Mutating a minibinder against a CopG family transcriptional regulator

The surface this binder covers is a mostly helical face of a CopG family transcriptional regulator from Acidobacteriota, where hydrophobic side chains and histidines lie among charged residues, many of them acidic. The binder is a 77-residue miniprotein that rests its second and third helices on that face. All structures and binding outcomes here are computed, and none has been checked by experiment.

Target sequence: MERDNLMHGARTALNTNSDTRAWAEEYLKAKTREEMPDLSDEDFEKHWKYHKPEIMHADAAEAMQAYRDRQK

Starting binder sequence: MSEEKKRLIREFEEALKRLEEKLKKKTDDPITIRFYRYLARKALKDVEKSAEGSVDELEESVNYLVEVADRFVSSVP

The predicted pose of the binder on its target:
């Protein structure tokens, strides 16, 4: 339904559009890196790779809003 | 905000707290726990934004994001 589409739109964009997913991944990686500036690059990269799927879905709406604002 | 929305958010926060305790039983790695707490904080912000919509939209967001947090915790060896 239309309500479901609005609530799932960010998740759908991440699942179906590789350019959008790549942009969102880089955006969210940078935001997550800023949160944990004390970690070594090695520790951060290891944990980011492992947990990336869940973090991207938890923050998908913010990422897609930032994507739309950047394209304007 | 309606009492239904307040209850959904409270239940969501409690679910995230229970998942954090489950995670702490699975791992002592402070970096993994920090990644979870970051995820949970972002999920809560998304739920709070979804509360600006309908109760149905909020409930679907809560259910989805609990599933995401649960997948994080379940993925930890």
């Amino acid at each position: 339904m239309e309500r479901d589409n609005l609530m799932h739109g960010a998740r759908t964009a991440l699942n179906t559009n590789s350019d959008t997913r790549a942009w969102a991944e880089e955006y969210l990686k940078a935001k997550t890196r800023e949160e944990m500036p004390d970690l070594s690059d090695e520790d951060f990269e290891k944990h980011w790779k492992y947990h990336k799927p869940e973090i991207m879905h938890a923050d998908a709406a913010e990422a897609m809003q930032a994507y739309r604002d950047r394209q304007k | 905000m309606s009492e239904e929305k307040k209850r959904l958010i409270r239940e969501f926060e409690e679910a995230l707290k229970r998942l954090e305790e489950k995670l702490k039983k699975k791992t002592d790695d402070p970096i993994t726990i920090r990644f979870y707490r970051y995820l949970a904080r972002k999920a809560l912000k998304d739920v709070e934004k979804s509360a600006e919509g309908s109760v149905d939209e909020l409930e679907e967001s809560v259910n989805y994001l609990v599933e995401v947090a649960d997948r994080f915790v379940s993925s930890v060896p």

Each trial mutates the best design so far, called the parent, and is compared with it.

The K42E variant is built from the starting design, and it is predicted to be much the weaker binder. Lys42, on binder helix 2, lies against the target's Asp59 and forms a salt bridge with its Glu62. With glutamate there, the binder cannot be placed reliably on the target. A plausible reading is that this parent cannot afford more negative charge beside that acidic patch. The mutation is dropped.

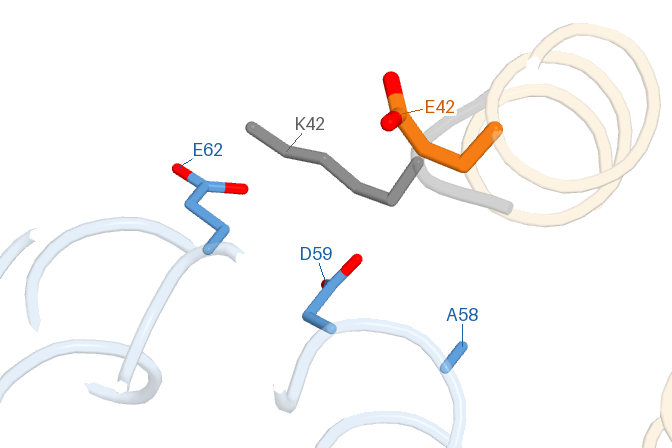
K42E near target Ala58, Asp59 and Glu62, with the old side chain in gray, the new one in orange and target residues in blue. Dashes in these pictures mark polar contacts in a single prediction; the text follows the consensus of the predictions, so the two can differ.

The binder is altered by D46S, and its modelled grip on the target tightens. Asp46, a turn further along helix 2, only grazes the target's Ala58 and Ala61, whereas serine hydrogen bonds to the backbone of that Ala58. The small, neutral hydroxyl probably helps both by making this bond and by removing a charge near the acidic patch. Binder Phe35 loses its contact with target His51, but the variant still becomes the parent.

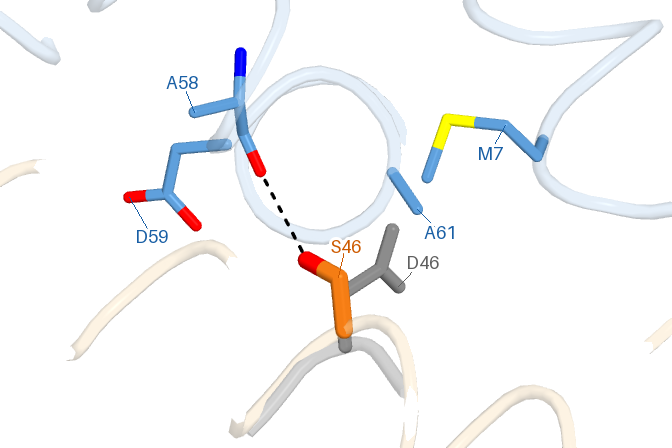
D46S with target Met7, Ala58, Asp59 and Ala61.

The computed result for F35V is far weaker binding. Phe35 on helix 2 reaches into a pocket lined by the target's Thr32, Met36, Phe44, His47, Trp48 and Ile55. The valine variant has no dependable bound model, likely because so short a side chain cannot span the space the ring fills. Phe35 stays.

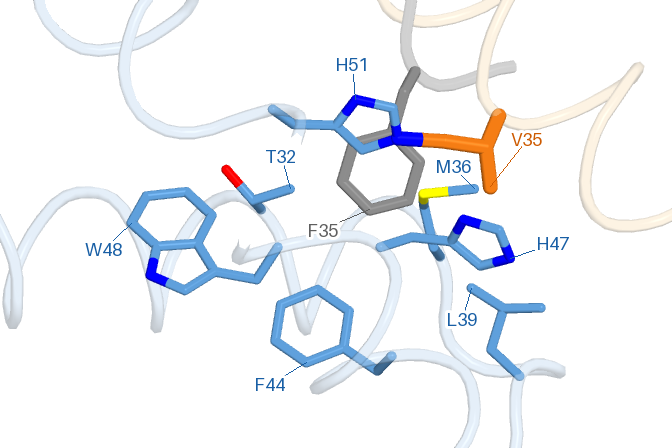
F35V among target Thr32, Met36, Phe44, His47, Trp48 and His51.

R34S with S75R is worth a look, because the pair is predicted to impair binding severely. In the parent, Arg34 on helix 2 leans on target Met36 and pairs with target Asp38, while Ser75 on helix 3 has a backbone hydrogen bond with target Tyr50. How the variant would sit is uncertain. The lost salt bridge, the added bulk at position 75 or both could be responsible, and neither mutation is kept.

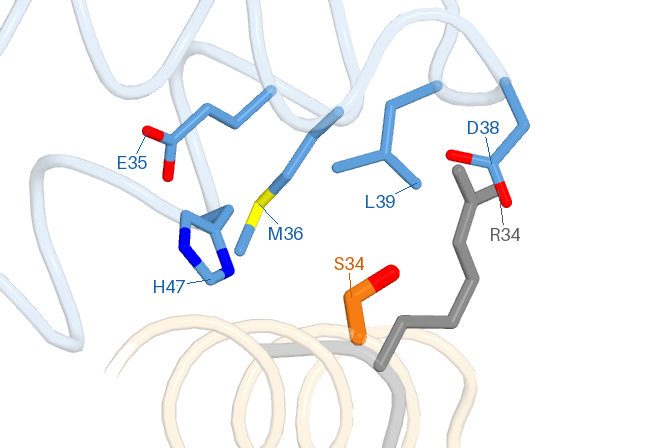
R34S with target Glu35, Met36 and Asp38.

In silico, F72I should lower affinity sharply. Phe72 on helix 3 rests against the target's His51 and Glu54, and no convincing complex emerges with isoleucine. Both side chains are hydrophobic, so the flat shape and reach of the ring seem to matter beyond greasiness alone. The parent is unchanged.

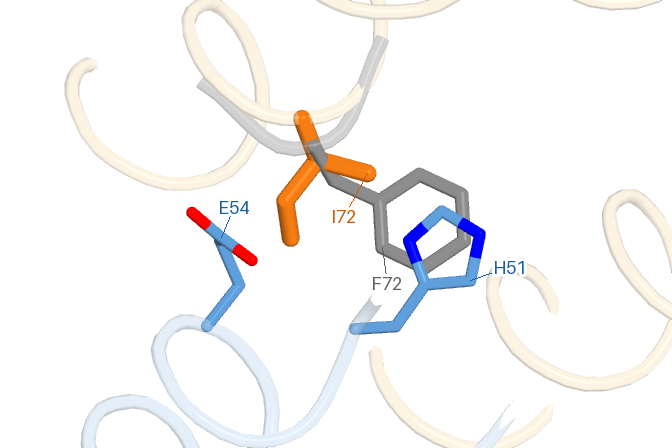
F72I laid onto the parent's pose, with target His51 and Glu54.

Predicted binding by the variant carrying I31N and E60T trails the parent's by a wide margin. Ile31, early in helix 2, nestles against the target's Leu39, Asp43 and His47, while Glu60 on helix 3 just brushes the target's Asn5 and Arg11. The variant gives no trustworthy arrangement to inspect. Making a packed side chain polar is a reasonable suspect, but the two effects cannot be separated. Both mutations are discarded.

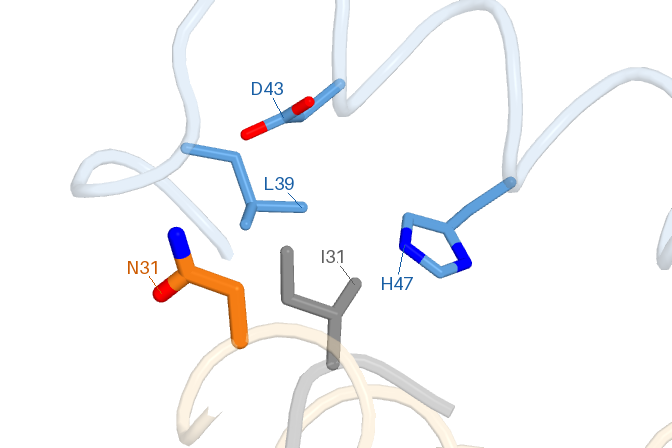
I31N with target Leu39, Asp43 and His47.

The F72S variant is made from the same parent and is modelled as a far weaker binder. Serine still touches target Glu54 but gives up the ring's contact with target His51. Helix 2 changes too: binder Phe35 trades target Trp48 for His51, binder Leu39 leaves target Ala58, and binder Tyr38 gains a hydrogen bond to target Thr32. Taken with the isoleucine result, this suggests that a ring at position 72 helps seat the wider interface. Phe72 stays.

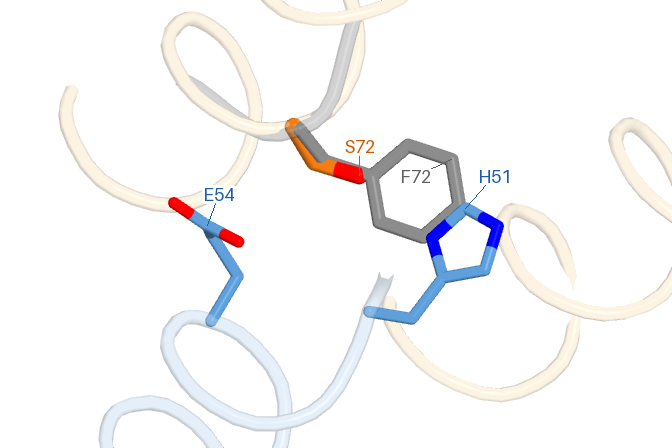
F72S with target His51 and Glu54.

I31H and E60Y are applied together, and the binder's expected grip loosens greatly. Histidine puts a polar ring where Ile31 fits against the target's Leu39, Asp43 and His47, and tyrosine adds bulk where Glu60 hardly reaches the target. The binding mode becomes unclear, so there are no new contacts to assign the blame. Neither mutation carries forward.

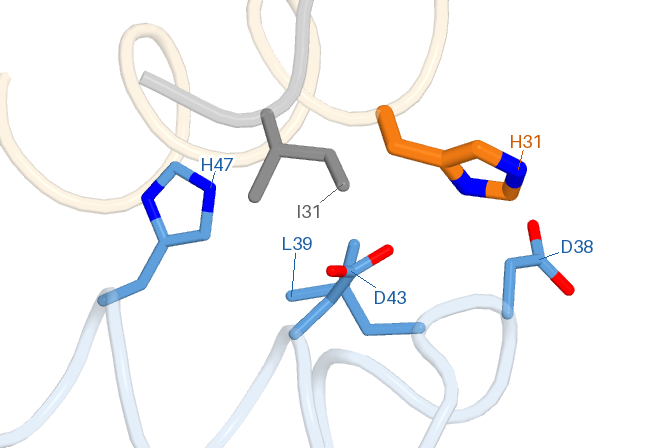
I31H with target Asp38, Leu39, Asp43 and His47.

For K42E, now on the parent that carries D46S, the computation gives tighter binding. In this parent, Lys42 forms salt bridges with the target's Asp59 and Glu62. Glutamate instead pairs with target Lys31, although it still touches Asp59 and stays close to both acids. Elsewhere, binder Glu57 gains a hydrogen bond to the backbone of target Leu6.

The same mutation fares very badly in the starting design, and the only difference is position 46. Perhaps Glu42 and Asp46 together bring too much negative charge to the acidic patch, while Glu42 beside serine is affordable. The design with both D46S and K42E becomes the parent.

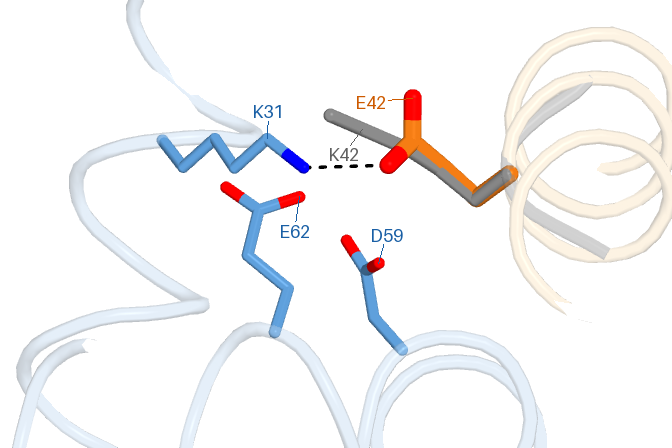
K42E with target Lys31, Asp59 and Glu62.

V66A deserves a look, because it leaves predicted binding about where it is. Neither valine nor alanine at this helix 3 position keeps up any contact with the target, which probably explains why trimming it matters so little. The parent keeps Val66.

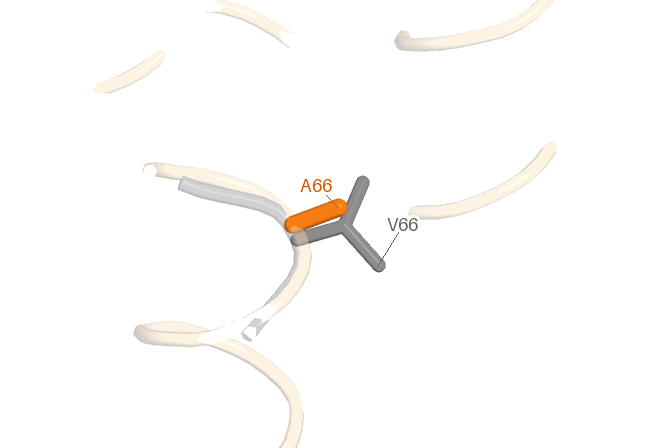
V66A, with no target residue near enough to be drawn.

In silico, L39V with Y64P should lower affinity. Binder Leu39 on helix 2 sits against the target's Glu54, Ile55 and Ala58, and valine only skims the latter two. Tyr64 on helix 3 covers the target's Met7, Arg11 and His57 and hydrogen bonds to that histidine, whereas proline touches target Asp4 instead. The binder's Glu57, Glu60 and Leu65 also lose their links to the target's Leu6, Asn5 and Ala58, respectively. Proline lacks a backbone NH and may distort helix 3, but the shorter valine could contribute as well. The pair is rejected.

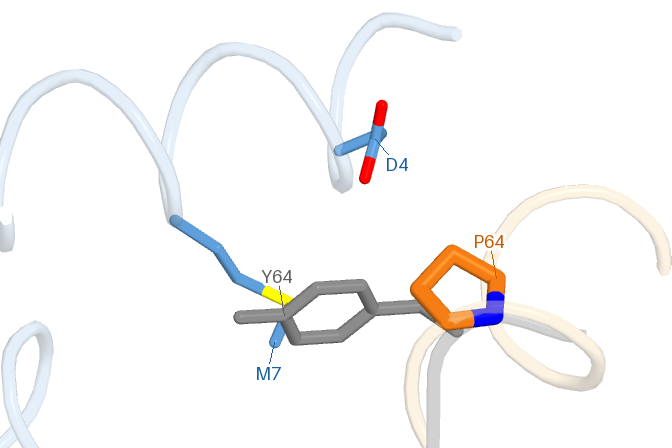
Y64P, with the parent laid onto the new pose, near target Asp4 and Met7.

Computed binding by the V68A variant falls far behind the parent's. Val68 on helix 3 is tucked against the target's Glu54 and His57, and with alanine the binder finds no well-defined position. The same substitution is harmless at position 66, so the cost here likely comes from removing methyl groups that actually meet the target. Val68 stays.

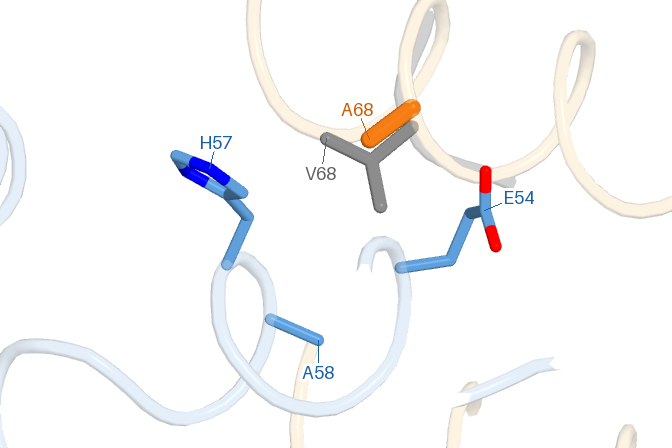
V68A laid onto the parent's pose, with target Glu54, His57 and Ala58.

The E42R variant is built from the parent, and it is predicted to be neither appreciably stronger nor weaker. Glu42 pairs with target Lys31 while sitting near the target's acids. Arginine reverses the bargain, bridging to target Asp59 while sitting near the like charge of Lys31. Each seems to get an attraction at the price of a repulsion, though the contacts do not explain why arginine matches glutamate when lysine does not. Glu42 is retained.

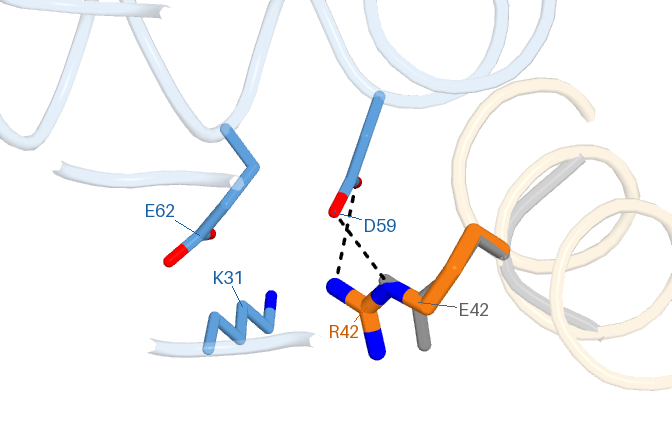
E42R with target Lys31, Asp59 and Glu62.

The binder is changed by I31K, and its modelled hold on the target becomes much looser. Isoleucine's fit against the target's Leu39, Asp43 and His47 gives way to a complex too uncertain to interpret. Lysine might look like a partner for that aspartate, but the site appears to prefer compact hydrophobic packing. This agrees with the asparagine and histidine variants, and here no second mutation clouds the result. Ile31 stays.

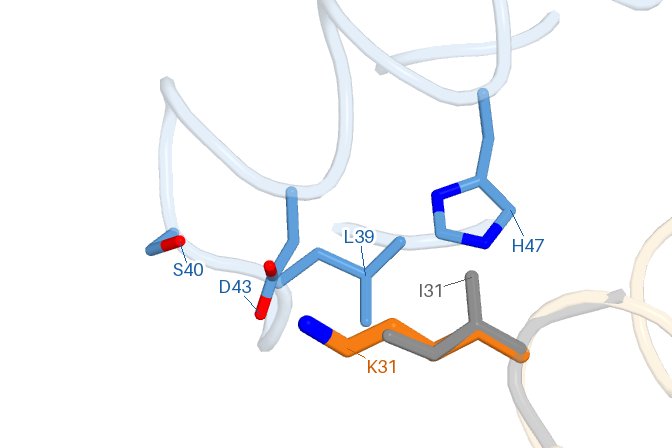
I31K laid onto the parent's pose, with target Leu39, Ser40, Asp43 and His47.

The calculation for L65I gives weaker binding. Leu65 on helix 3 reaches both Met7 and Ala58 of the target. Isoleucine keeps only Met7, and the hydrogen bond from binder Glu57 to the backbone of target Leu6 disappears. The two side chains are the same size, so branching closer to the backbone is the likely problem. The parent keeps leucine.

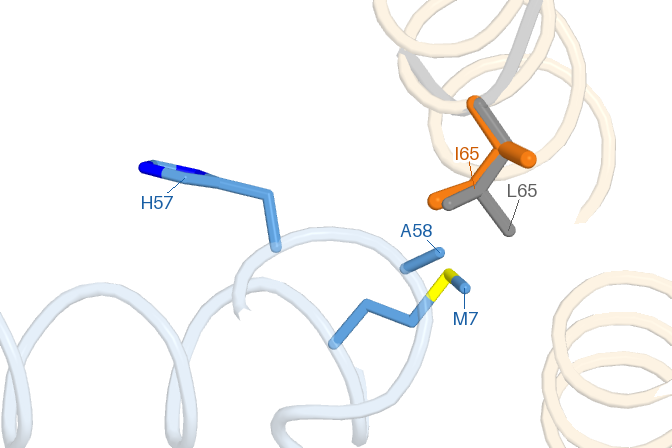
L65I with target Met7, His57 and Ala58.

F72Y is worth examining, because it hardly moves predicted binding. Tyrosine lies against the target's His51 and Glu54 just as phenylalanine does, and its hydroxyl finds no new partner. Set beside isoleucine and serine, it supports the idea that this position needs an aromatic ring. With no gain, the parent stands.

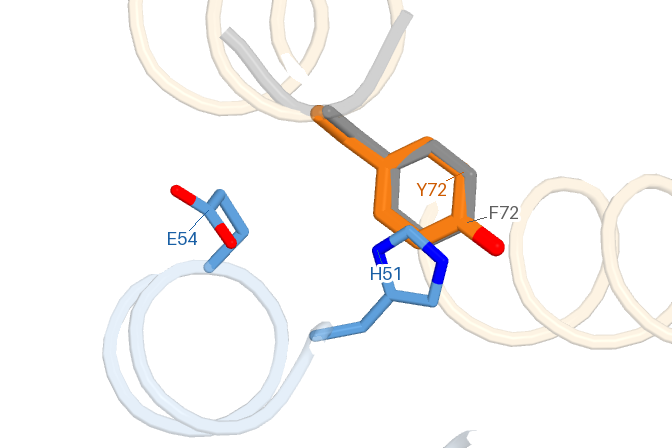
F72Y with target His51 and Glu54.

In silico, S61N with Y64D should raise affinity. Both sit on helix 3. Ser61 scarcely reaches the target's Asn5 and Met7, whereas asparagine settles against Met7 and hydrogen bonds to target Arg11. Asp64 gives up tyrosine's contact with Met7 but keeps the packing and hydrogen bond with target His57, and it forms a salt bridge with Arg11.

Elsewhere, the binder's Phe35 and Tyr38 pick up target His51 and Ile55, respectively, and binder Lys45 comes near the like charge of target Lys31. Target Ala58 loses its contact with binder Leu39 and its hydrogen bond with binder Ser46, and binder Leu65 leaves target Met7. Better polar pairing around Arg11 plausibly outweighs these losses, although neither mutation can be credited alone. Both are kept.

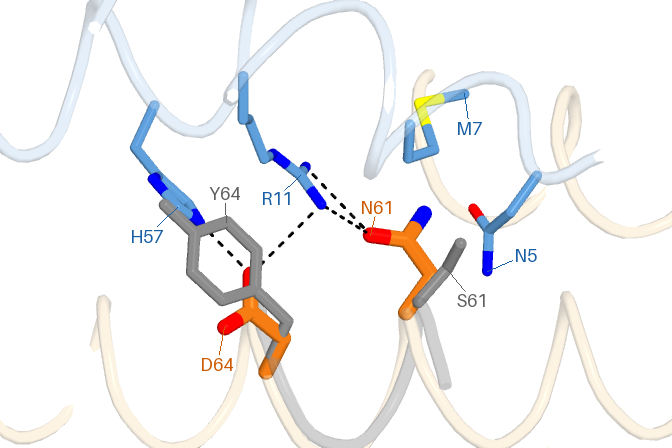
Y64D and S61N with target Asn5, Met7, Arg11 and His57.

The best design overall carries K42E, D46S, S61N and Y64D. It is predicted to bind far better than the starting design, and its interface is modelled with confidence.

Final binder sequence: MSEEKKRLIREFEEALKRLEEKLKKKTDDPITIRFYRYLAREALKSVEKSAEGSVDELEENVNDLVEVADRFVSSVP

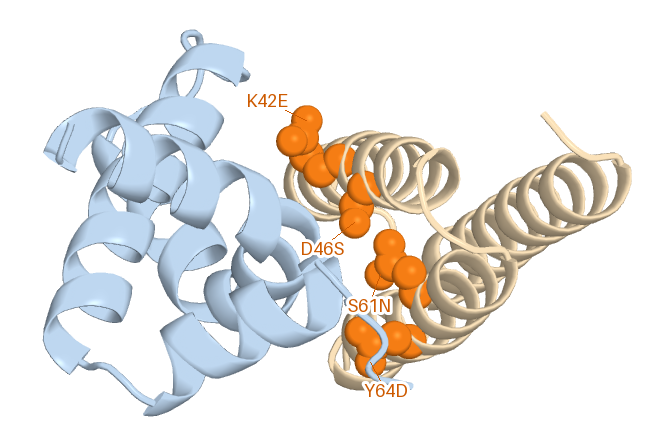
The whole final complex, with the target in pale blue, the binder in pale orange and the side chains that differ from the start as orange spheres.

For this target, the predictions favor a binder that keeps its hydrophobic contacts closely fitted: isoleucine at 31, a large ring at 35, valine at 68, phenylalanine or tyrosine at 72, and leucine rather than isoleucine at 65. They disfavor shrinking 35, 68 or 72 and putting a charged, or probably any polar, side chain at 31. Keeping the binder's Arg34, Leu39, Glu60 and Ser75 and avoiding proline at 64 also looks prudent, though that evidence comes only from paired mutations.

The predicted gains come from the polar positions around that core. They favor serine over aspartate at 46, and asparagine at 61 together with aspartate at 64, facing the target's Arg11 and His57. Binder position 42 lies between opposite target charges and accepts glutamate or arginine once Ser46 is in place, but acids at both 42 and 46 are a combination to avoid.